Scientist: What surface does the binder cover on our target, the PaaX-like central Cas2-like domain-containing protein from Candidatus Yanofskybacteria?

Colleague: It covers a nonpolar patch on the target's strands and an exposed strand edge, with acidic residues nearby. The structures and outcomes here are all computed, and no experiment supports them.

Scientist: The target sequence is: MKGDFVIKFLEELRDTVVDIGTAWSRIPYKGFRYSNFNMYGYESRKKYIGFKNLERRGFIKNKGVDYFMFTKNGQDWLRRSVIKYFKAKNGGTWDKKWRVIIFDIPQELHKERVRLRKRLKSLGFASLQKSVLVFPYSCEEEVGDVCKTLGVSDYVDILIAESAGSKQEELLKIFRL

The starting minibinder, 63 residues long, is: MSRRRRRIIRVLRLLSRNLPPGTINTVEYYSVRNRRRRRLRVARIGRRRRGGRIVVRILRRRR

The two are predicted to dock like this:
């Protein structure tokens, strides 16, 4: 059973609780520790090789001991990789529908609102408004998991729309569709 | 009309800007709390006349 390193790497970024706590909105810009990536069920030798490949391609840079940061090219690679990951989960083609995430989170949960917005943007969601994000592929389960972790599920809606209206061409360019 | 519904209608109008008159943008909607993909509502969006306001109607798909 060979796991795709990129798939397992992205799944770890999605699922980590530590990133939600102190660095959740800055994962691409704050970096990470190699030892904190527990890619359960993935062969340790292949994990090491995968990380070395990212470093060799100039996507991450060692900043001391066990600590790595994404380069600018690495941040772009990560966003494209997340999009490809979701595309594959949707059968490899775009169904021509937009997933629009709307949140109306009360002021008492301001920190959670900021965390949600930044987490989704760092994973490649595009912003239409401050509390309205959009993605081309089915992501309802993943958004739901993040919202449950942040305790904001009651304040978030998902629209699945056949057109983004005046934003359609812009979004097609952003997502290379 | 609740605050939540008003916000959804505003987004539907945003998603329907620049659509030709008579064009329908079909939009499914559900809350994240209920993560099952039931289509409980479908919005029908269009202009009644050229240059007029975008009219948003929220329809129920289940009957």
């Amino acid at each position: 059973m060979k796991g795709d390193f990129v798939i397992k790497f992205l799944e770890e970024l999605r699922d980590t609780v530590v990133d939600i706590g102190t660095a959740w909105s800055r994962i691409p810009y704050k970096g990470f520790r190699y030892s904190n990536f527990n890619m359960y069920g993935y062969e340790s030798r292949k994990k090491y090789i995968g990380f070395k490949n990212l470093e060799r391609r100039g996507f991450i840079k060692n900043k001391g001991v066990d600590y790595f940061m994404f380069t600018k090219n690495g941040q772009d690679w990560l966003r494209r990789s997340v999009i490809k990951y979701f595309k594959a989960k949707n059968g490899g083609t775009w169904d021509k529908k937009w997933r629009v995430i709307i949140f109306d989170i009360p002021q008492e949960l301001h920190k959670e609102r900021v965390r949600l917005r930044k987490r989704l943007k760092s994973l490649g969601f595009a912003s239409l408004q401050k509390s309205v994000l959009v993605f081309p592929y089915s992501c309802e389960e993943e958004v739901g998991d993040v919202c449950k972790t942040l305790g904001v599920s009651d304040y978030v809606d998902i629209l699945i729309a056949e057109s983004a209206g005046s934003k359609q061409e812009e979004l097609l360019k952003i997502f290379r569709l | 009309m609740s605050r939540r519904r008003r916000r959804i209608i505003r987004v539907l109008r945003l998603l329907s800007r620049n659509l030709p008159p008579g064009t329908i943008n079909t939009v499914e909607y559900y809350s994240v709390r209920n993560r099952r993909r039931r289509r409980l509502r479908v919005a029908r969006i269009g202009r009644r006349r050229r240059g007029g306001r975008i009219v948003v109607r929220i329809l129920r798909r289940r009957r």

How do they meet?

Colleague: The binder's first helix lies across target Val100, Ile102, Val132 and Leu159, while its first strand pairs with the backbone of target Ile158 and Ile160.

Scientist: What happens with Ile24Pro and Tyr30Asp in the binder?

Colleague: The variant scores below the start. Tyr30 ordinarily rests against target Glu140 and Ile158, whereas Ile24 has no lasting contact. With both swaps, the binder cannot be placed reliably. Aspartate may repel Glu140, or proline may disrupt the strand.

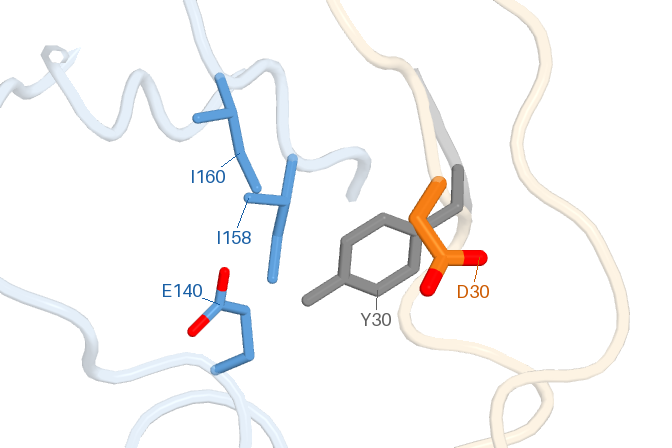
Tyr30Asp near target Glu140, Ile158 and Ile160, with the old side chain gray, the new one orange and target residues blue. In every panel, a dashed line is a polar contact in that particular model; a bond that most other predictions lack is treated as absent in the text.

Scientist: And Val11Phe?

Colleague: Predicted affinity falls. Phenylalanine keeps valine's contacts with target Ile102, Val132 and Leu159 and adds Val100. Binder Arg7 and Arg10 gain contacts too, but Leu14 leaves target Leu128 and Gln129, and Leu15 loses its backbone hydrogen bond to target Gly165. The larger ring probably shifts the helix.

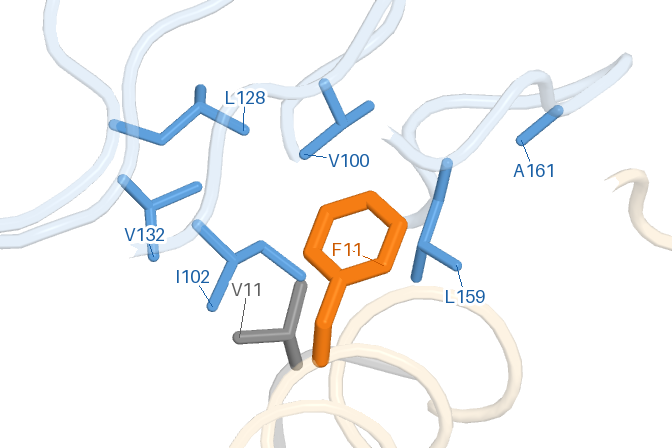
Val11Phe among target Val100, Ile102, Val132 and Leu159.

Scientist: What about Asn18Ile, just past the helix?

Colleague: It is inferior by the score. Asparagine lies against target Ser166, and with isoleucine the binder's position becomes uncertain. This loop site may prefer a polar side chain.

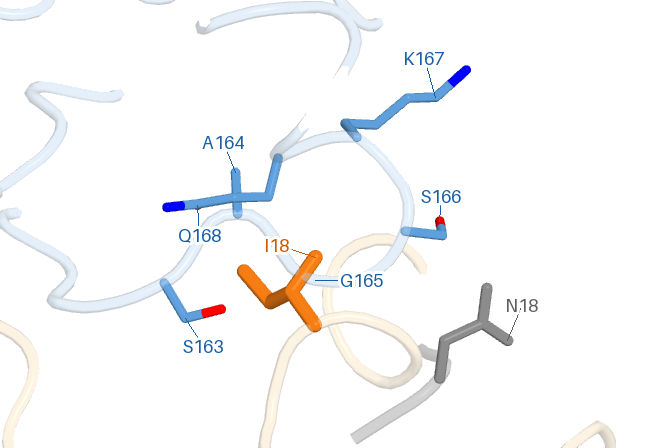
Asn18Ile, overlaid on the earlier pose, near target Gly165, Ser166 and Lys167.

Scientist: How do Leu12Tyr, Leu15Glu and Glu28Arg fare together?

Colleague: They score far below the start. Originally Leu12 touches target Leu159, Leu15 touches Val100 and Ala164, and Glu28 pairs with Ile160. The variant has no dependable pose. Putting a charge into Leu15's nonpolar site could be costly, but the swaps cannot be separated.

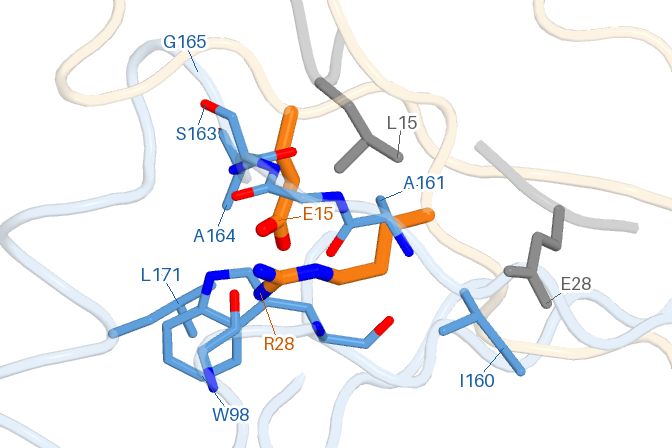
Leu15Glu and Glu28Arg, overlaid on the earlier pose, near target Ile160, Ala164 and Gly165.

Scientist: And Asn18Asp with Pro21Val?

Colleague: Predicted affinity rises, and both swaps enter the running best. Asp18 touches target Ser166 as asparagine does, and neither residue at binder position 21 makes a steady contact. Elsewhere, Arg4 stops packing against target Asp157 and Arg35 loses its salt bridge to target Asp145, so the contacts do not explain the gain.

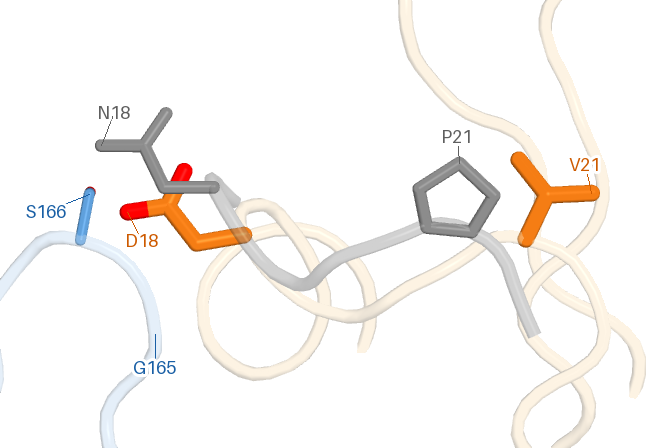
Asn18Asp and Pro21Val with target Gly165 and Ser166.

Scientist: What do Arg3Ile and Val11Glu do to that design?

Colleague: The variant is far inferior by the score. Position 3 loses its salt bridge to target Asp104, and Glu11 keeps only Ile102 of valine's three nonpolar partners. Both the lost charge pair and a carboxylate on a greasy patch plausibly hurt.

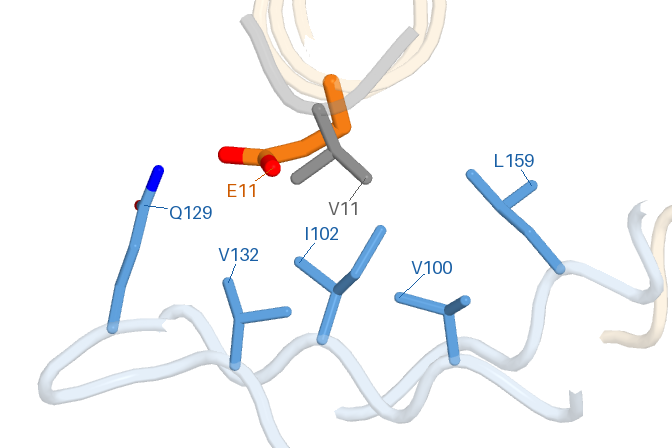
Val11Glu near target Ile102, Val132 and Leu159.

Scientist: How about Leu15Thr with Arg17Leu?

Colleague: Predicted affinity falls sharply. In the running best, Leu15 sits against target Val100 and Ala164, while Arg17 only grazes Ser166. No reliable arrangement emerges after the swaps. Threonine may be too short and polar, though Arg17Leu could contribute.

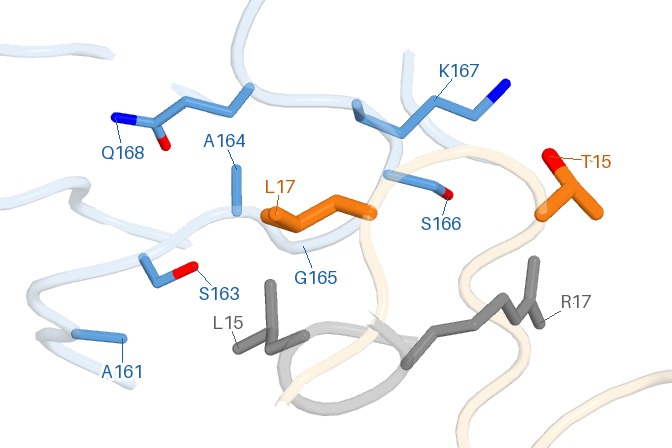
Leu15Thr and Arg17Leu, overlaid on the earlier pose, near target Ala164, Gly165 and Ser166.

Scientist: And Arg17Ile alone?

Colleague: It scores below the running best. The faint contact with target Ser166 disappears, as do Asp18's contact with that serine, Val27's with target Ala161 and Tyr29's hydrogen bond to target Asp157. New contacts from binder Arg4, Arg7 and Arg35 apparently do not compensate.

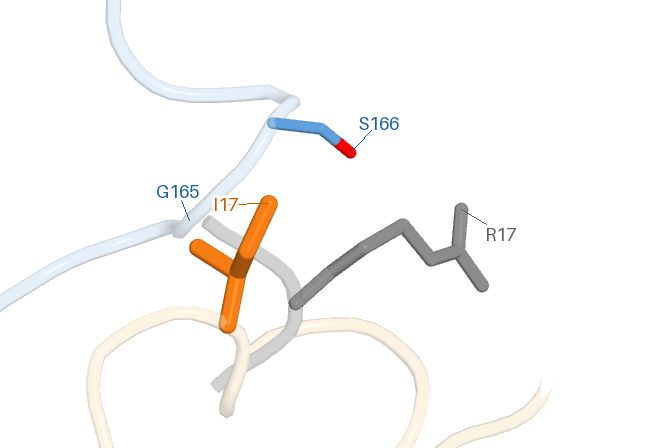
Arg17Ile beside target Gly165 and Ser166.

Scientist: What comes of Arg3Met, Leu15Pro and Ser31Ala?

Colleague: A large fall in predicted affinity. They replace a salt-bridge partner of target Asp104, the leucine against Val100 and Ala164, and a serine that brushes Asp157. The new contacts cannot be assigned confidently. Proline is a suspect because it tends to break helices.

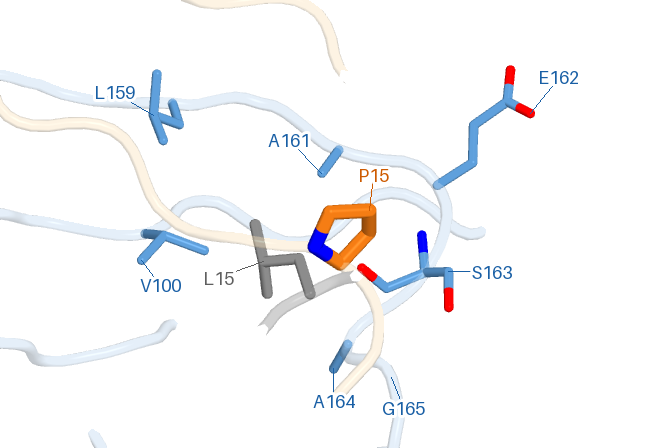
Leu15Pro, overlaid on the earlier pose, near target Val100, Ala164 and Gly165.

Scientist: What does Val32Ser do, in the loop after the first strand?

Colleague: It is inferior by the score. Valine nestles among target Cys147, Ser153, Val156 and Ile158, with a backbone hydrogen bond to Val156. Serine only skims the site, and binder Arg33 loses its salt bridge to target Asp154. Nonpolar bulk seems to hold this loop in place.

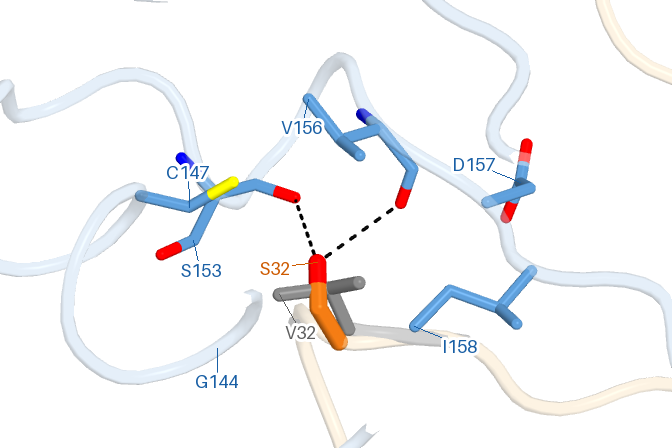
Val32Ser among target Cys147, Ser153, Val156 and Ile158.

Scientist: And Leu15Gln with Val32His?

Colleague: That pair scores far below the running best. Leu15's site by target Val100 and Val32's by target Cys147 both receive more polar side chains, and the binder has no trustworthy placement. Either swap, or both, could be responsible.

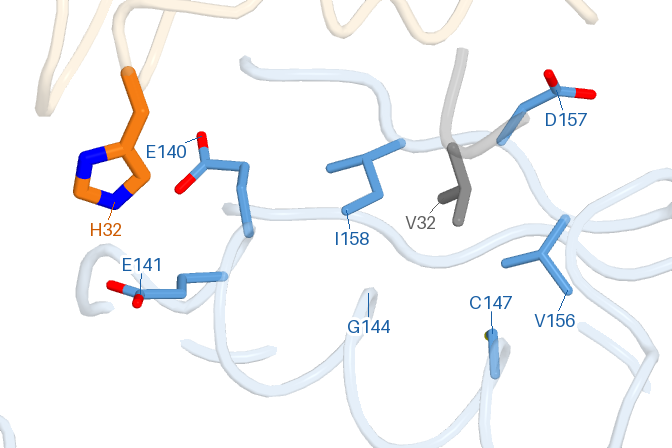
Val32His, overlaid on the earlier pose, near target Cys147, Val156 and Ile158.

Scientist: How does Arg3Lys compare?

Colleague: It scores about level and is not carried forward. Lysine loses arginine's packing against target Asp104 but keeps the salt bridge, suggesting that a positive charge is enough here.

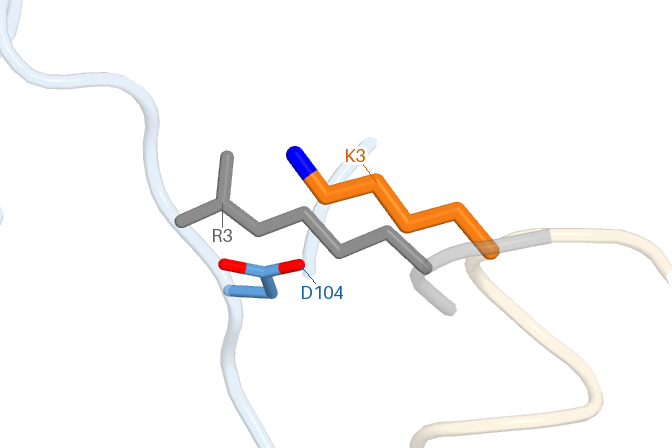
Arg3Lys beside target Asp104.

Scientist: What about Arg7Trp, Leu14Ala and Tyr30Phe?

Colleague: Predicted affinity falls. Position 7 trades target Ile102 and a salt bridge to Asp104 for contact with Val132. Ala14 no longer reaches target Leu128, and Val11 loses target Leu159. Phe30 preserves tyrosine's contacts, so the helix swaps are the likelier cause.

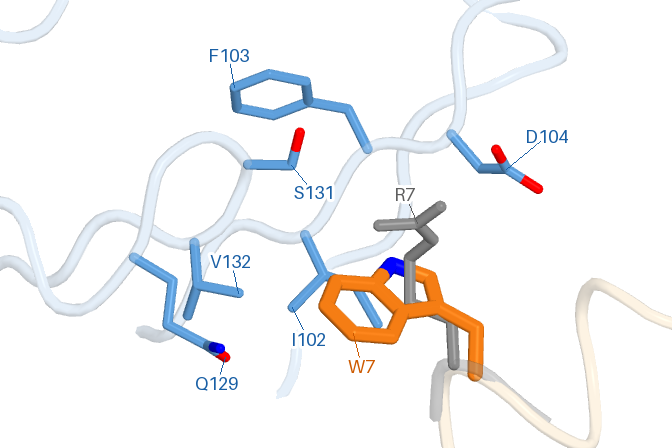
Arg7Trp near target Ile102, Asp104 and Val132.

Scientist: And Tyr29Arg, Leu59Ile and Arg60Glu?

Colleague: Predicted affinity is essentially unchanged, so the running best stands. Arg29 replaces tyrosine's hydrogen bond to target Asp157 with a salt bridge and still touches Leu159, perhaps an even trade. Binder positions 59 and 60 have no steady target contact before or after.

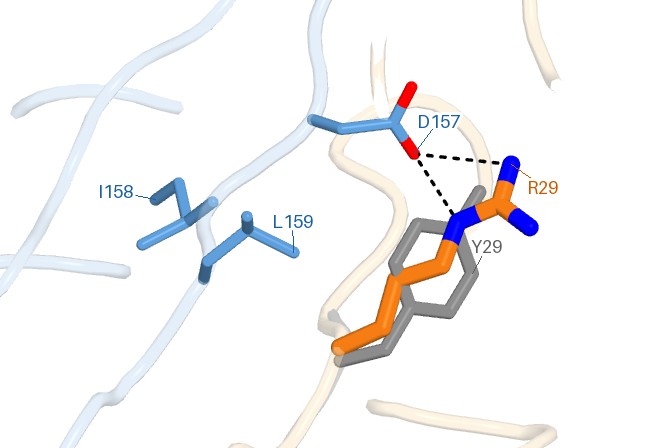
Tyr29Arg beside target Asp157 and Leu159.

Scientist: What happens with Arg17Tyr?

Colleague: It is superior by the score and becomes the running best. Tyrosine, like arginine, only grazes target Ser166, leaving the gain unexplained.

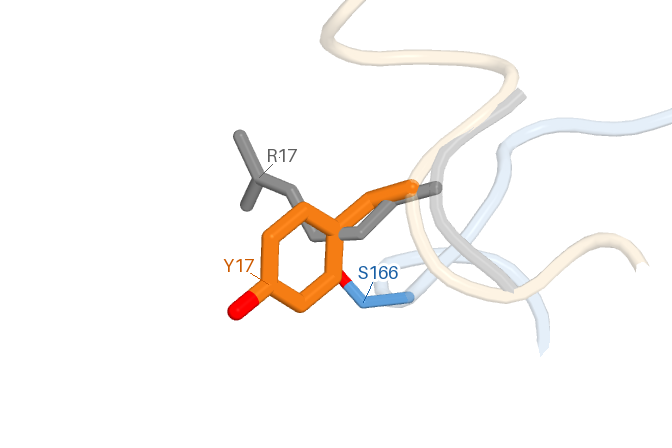
Arg17Tyr beside target Ser166.

Scientist: And Tyr17Asn with Ala43Thr and Val55Arg?

Colleague: This variant scores above the running best, and all three swaps are kept. Where tyrosine makes only slight contact, Asn17 hydrogen-bonds to both the backbone and side chain of target Ser166. Binder Ile8 gains contact with target Asp157, and the backbones of Leu15 and Arg33 gain hydrogen bonds to target Ser163 and Ser153, respectively. Positions 43 and 55 still make no steady contact, so Asn17 is the likeliest contributor, though it is not tested alone.

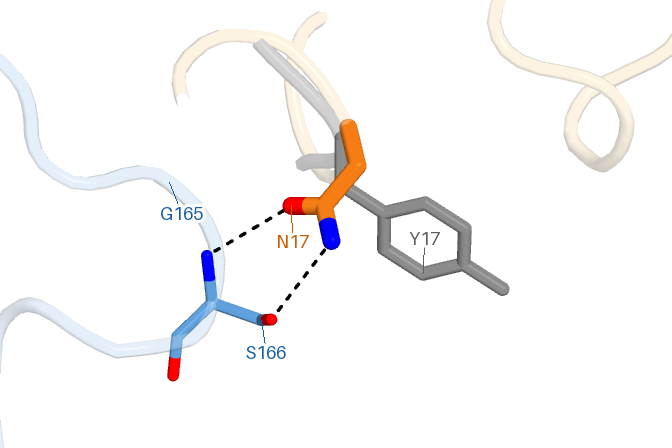
Tyr17Asn beside target Gly165 and Ser166.

Scientist: Which design is best overall?

Colleague: That one, carrying Arg17Asn, Asn18Asp, Pro21Val, Ala43Thr and Val55Arg relative to the start. It scores far above the start, with a confidently predicted interface. Its sequence is: MSRRRRRIIRVLRLLSNDLPVGTINTVEYYSVRNRRRRRLRVTRIGRRRRGGRIRVRILRRRR

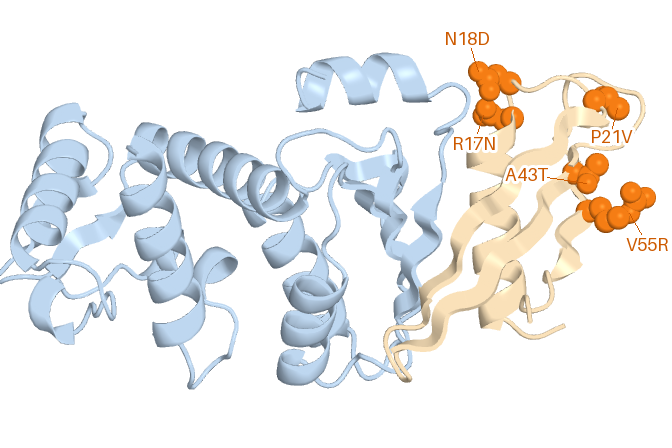
The final complex, with the target pale blue, the binder pale orange and side chains that differ from the start as orange spheres.

Scientist: So what does this target want from a binder?

Colleague: The predictions favor compact nonpolar side chains at binder position 11, over target Ile102, Val132 and Leu159, and at 32, beside target Cys147 and Ile158. They also favor Leu15, although it is only ever replaced alongside other swaps. Binder positions 28 to 32 supply backbone pairing along the target's strand edge.

Around that core, the favored designs keep positive charges at 3 and 7 facing target Asp104, tyrosine or arginine at 29 facing Asp157, and side chains capable of hydrogen bonding at 17 and 18 near Ser166. The predictions discourage a large ring at 11, serine at 32 and isoleucine at 17 or 18. Less certainly, they also discourage acidic residues on the nonpolar patch or beside target Glu140, and proline in the contacting helix or strand.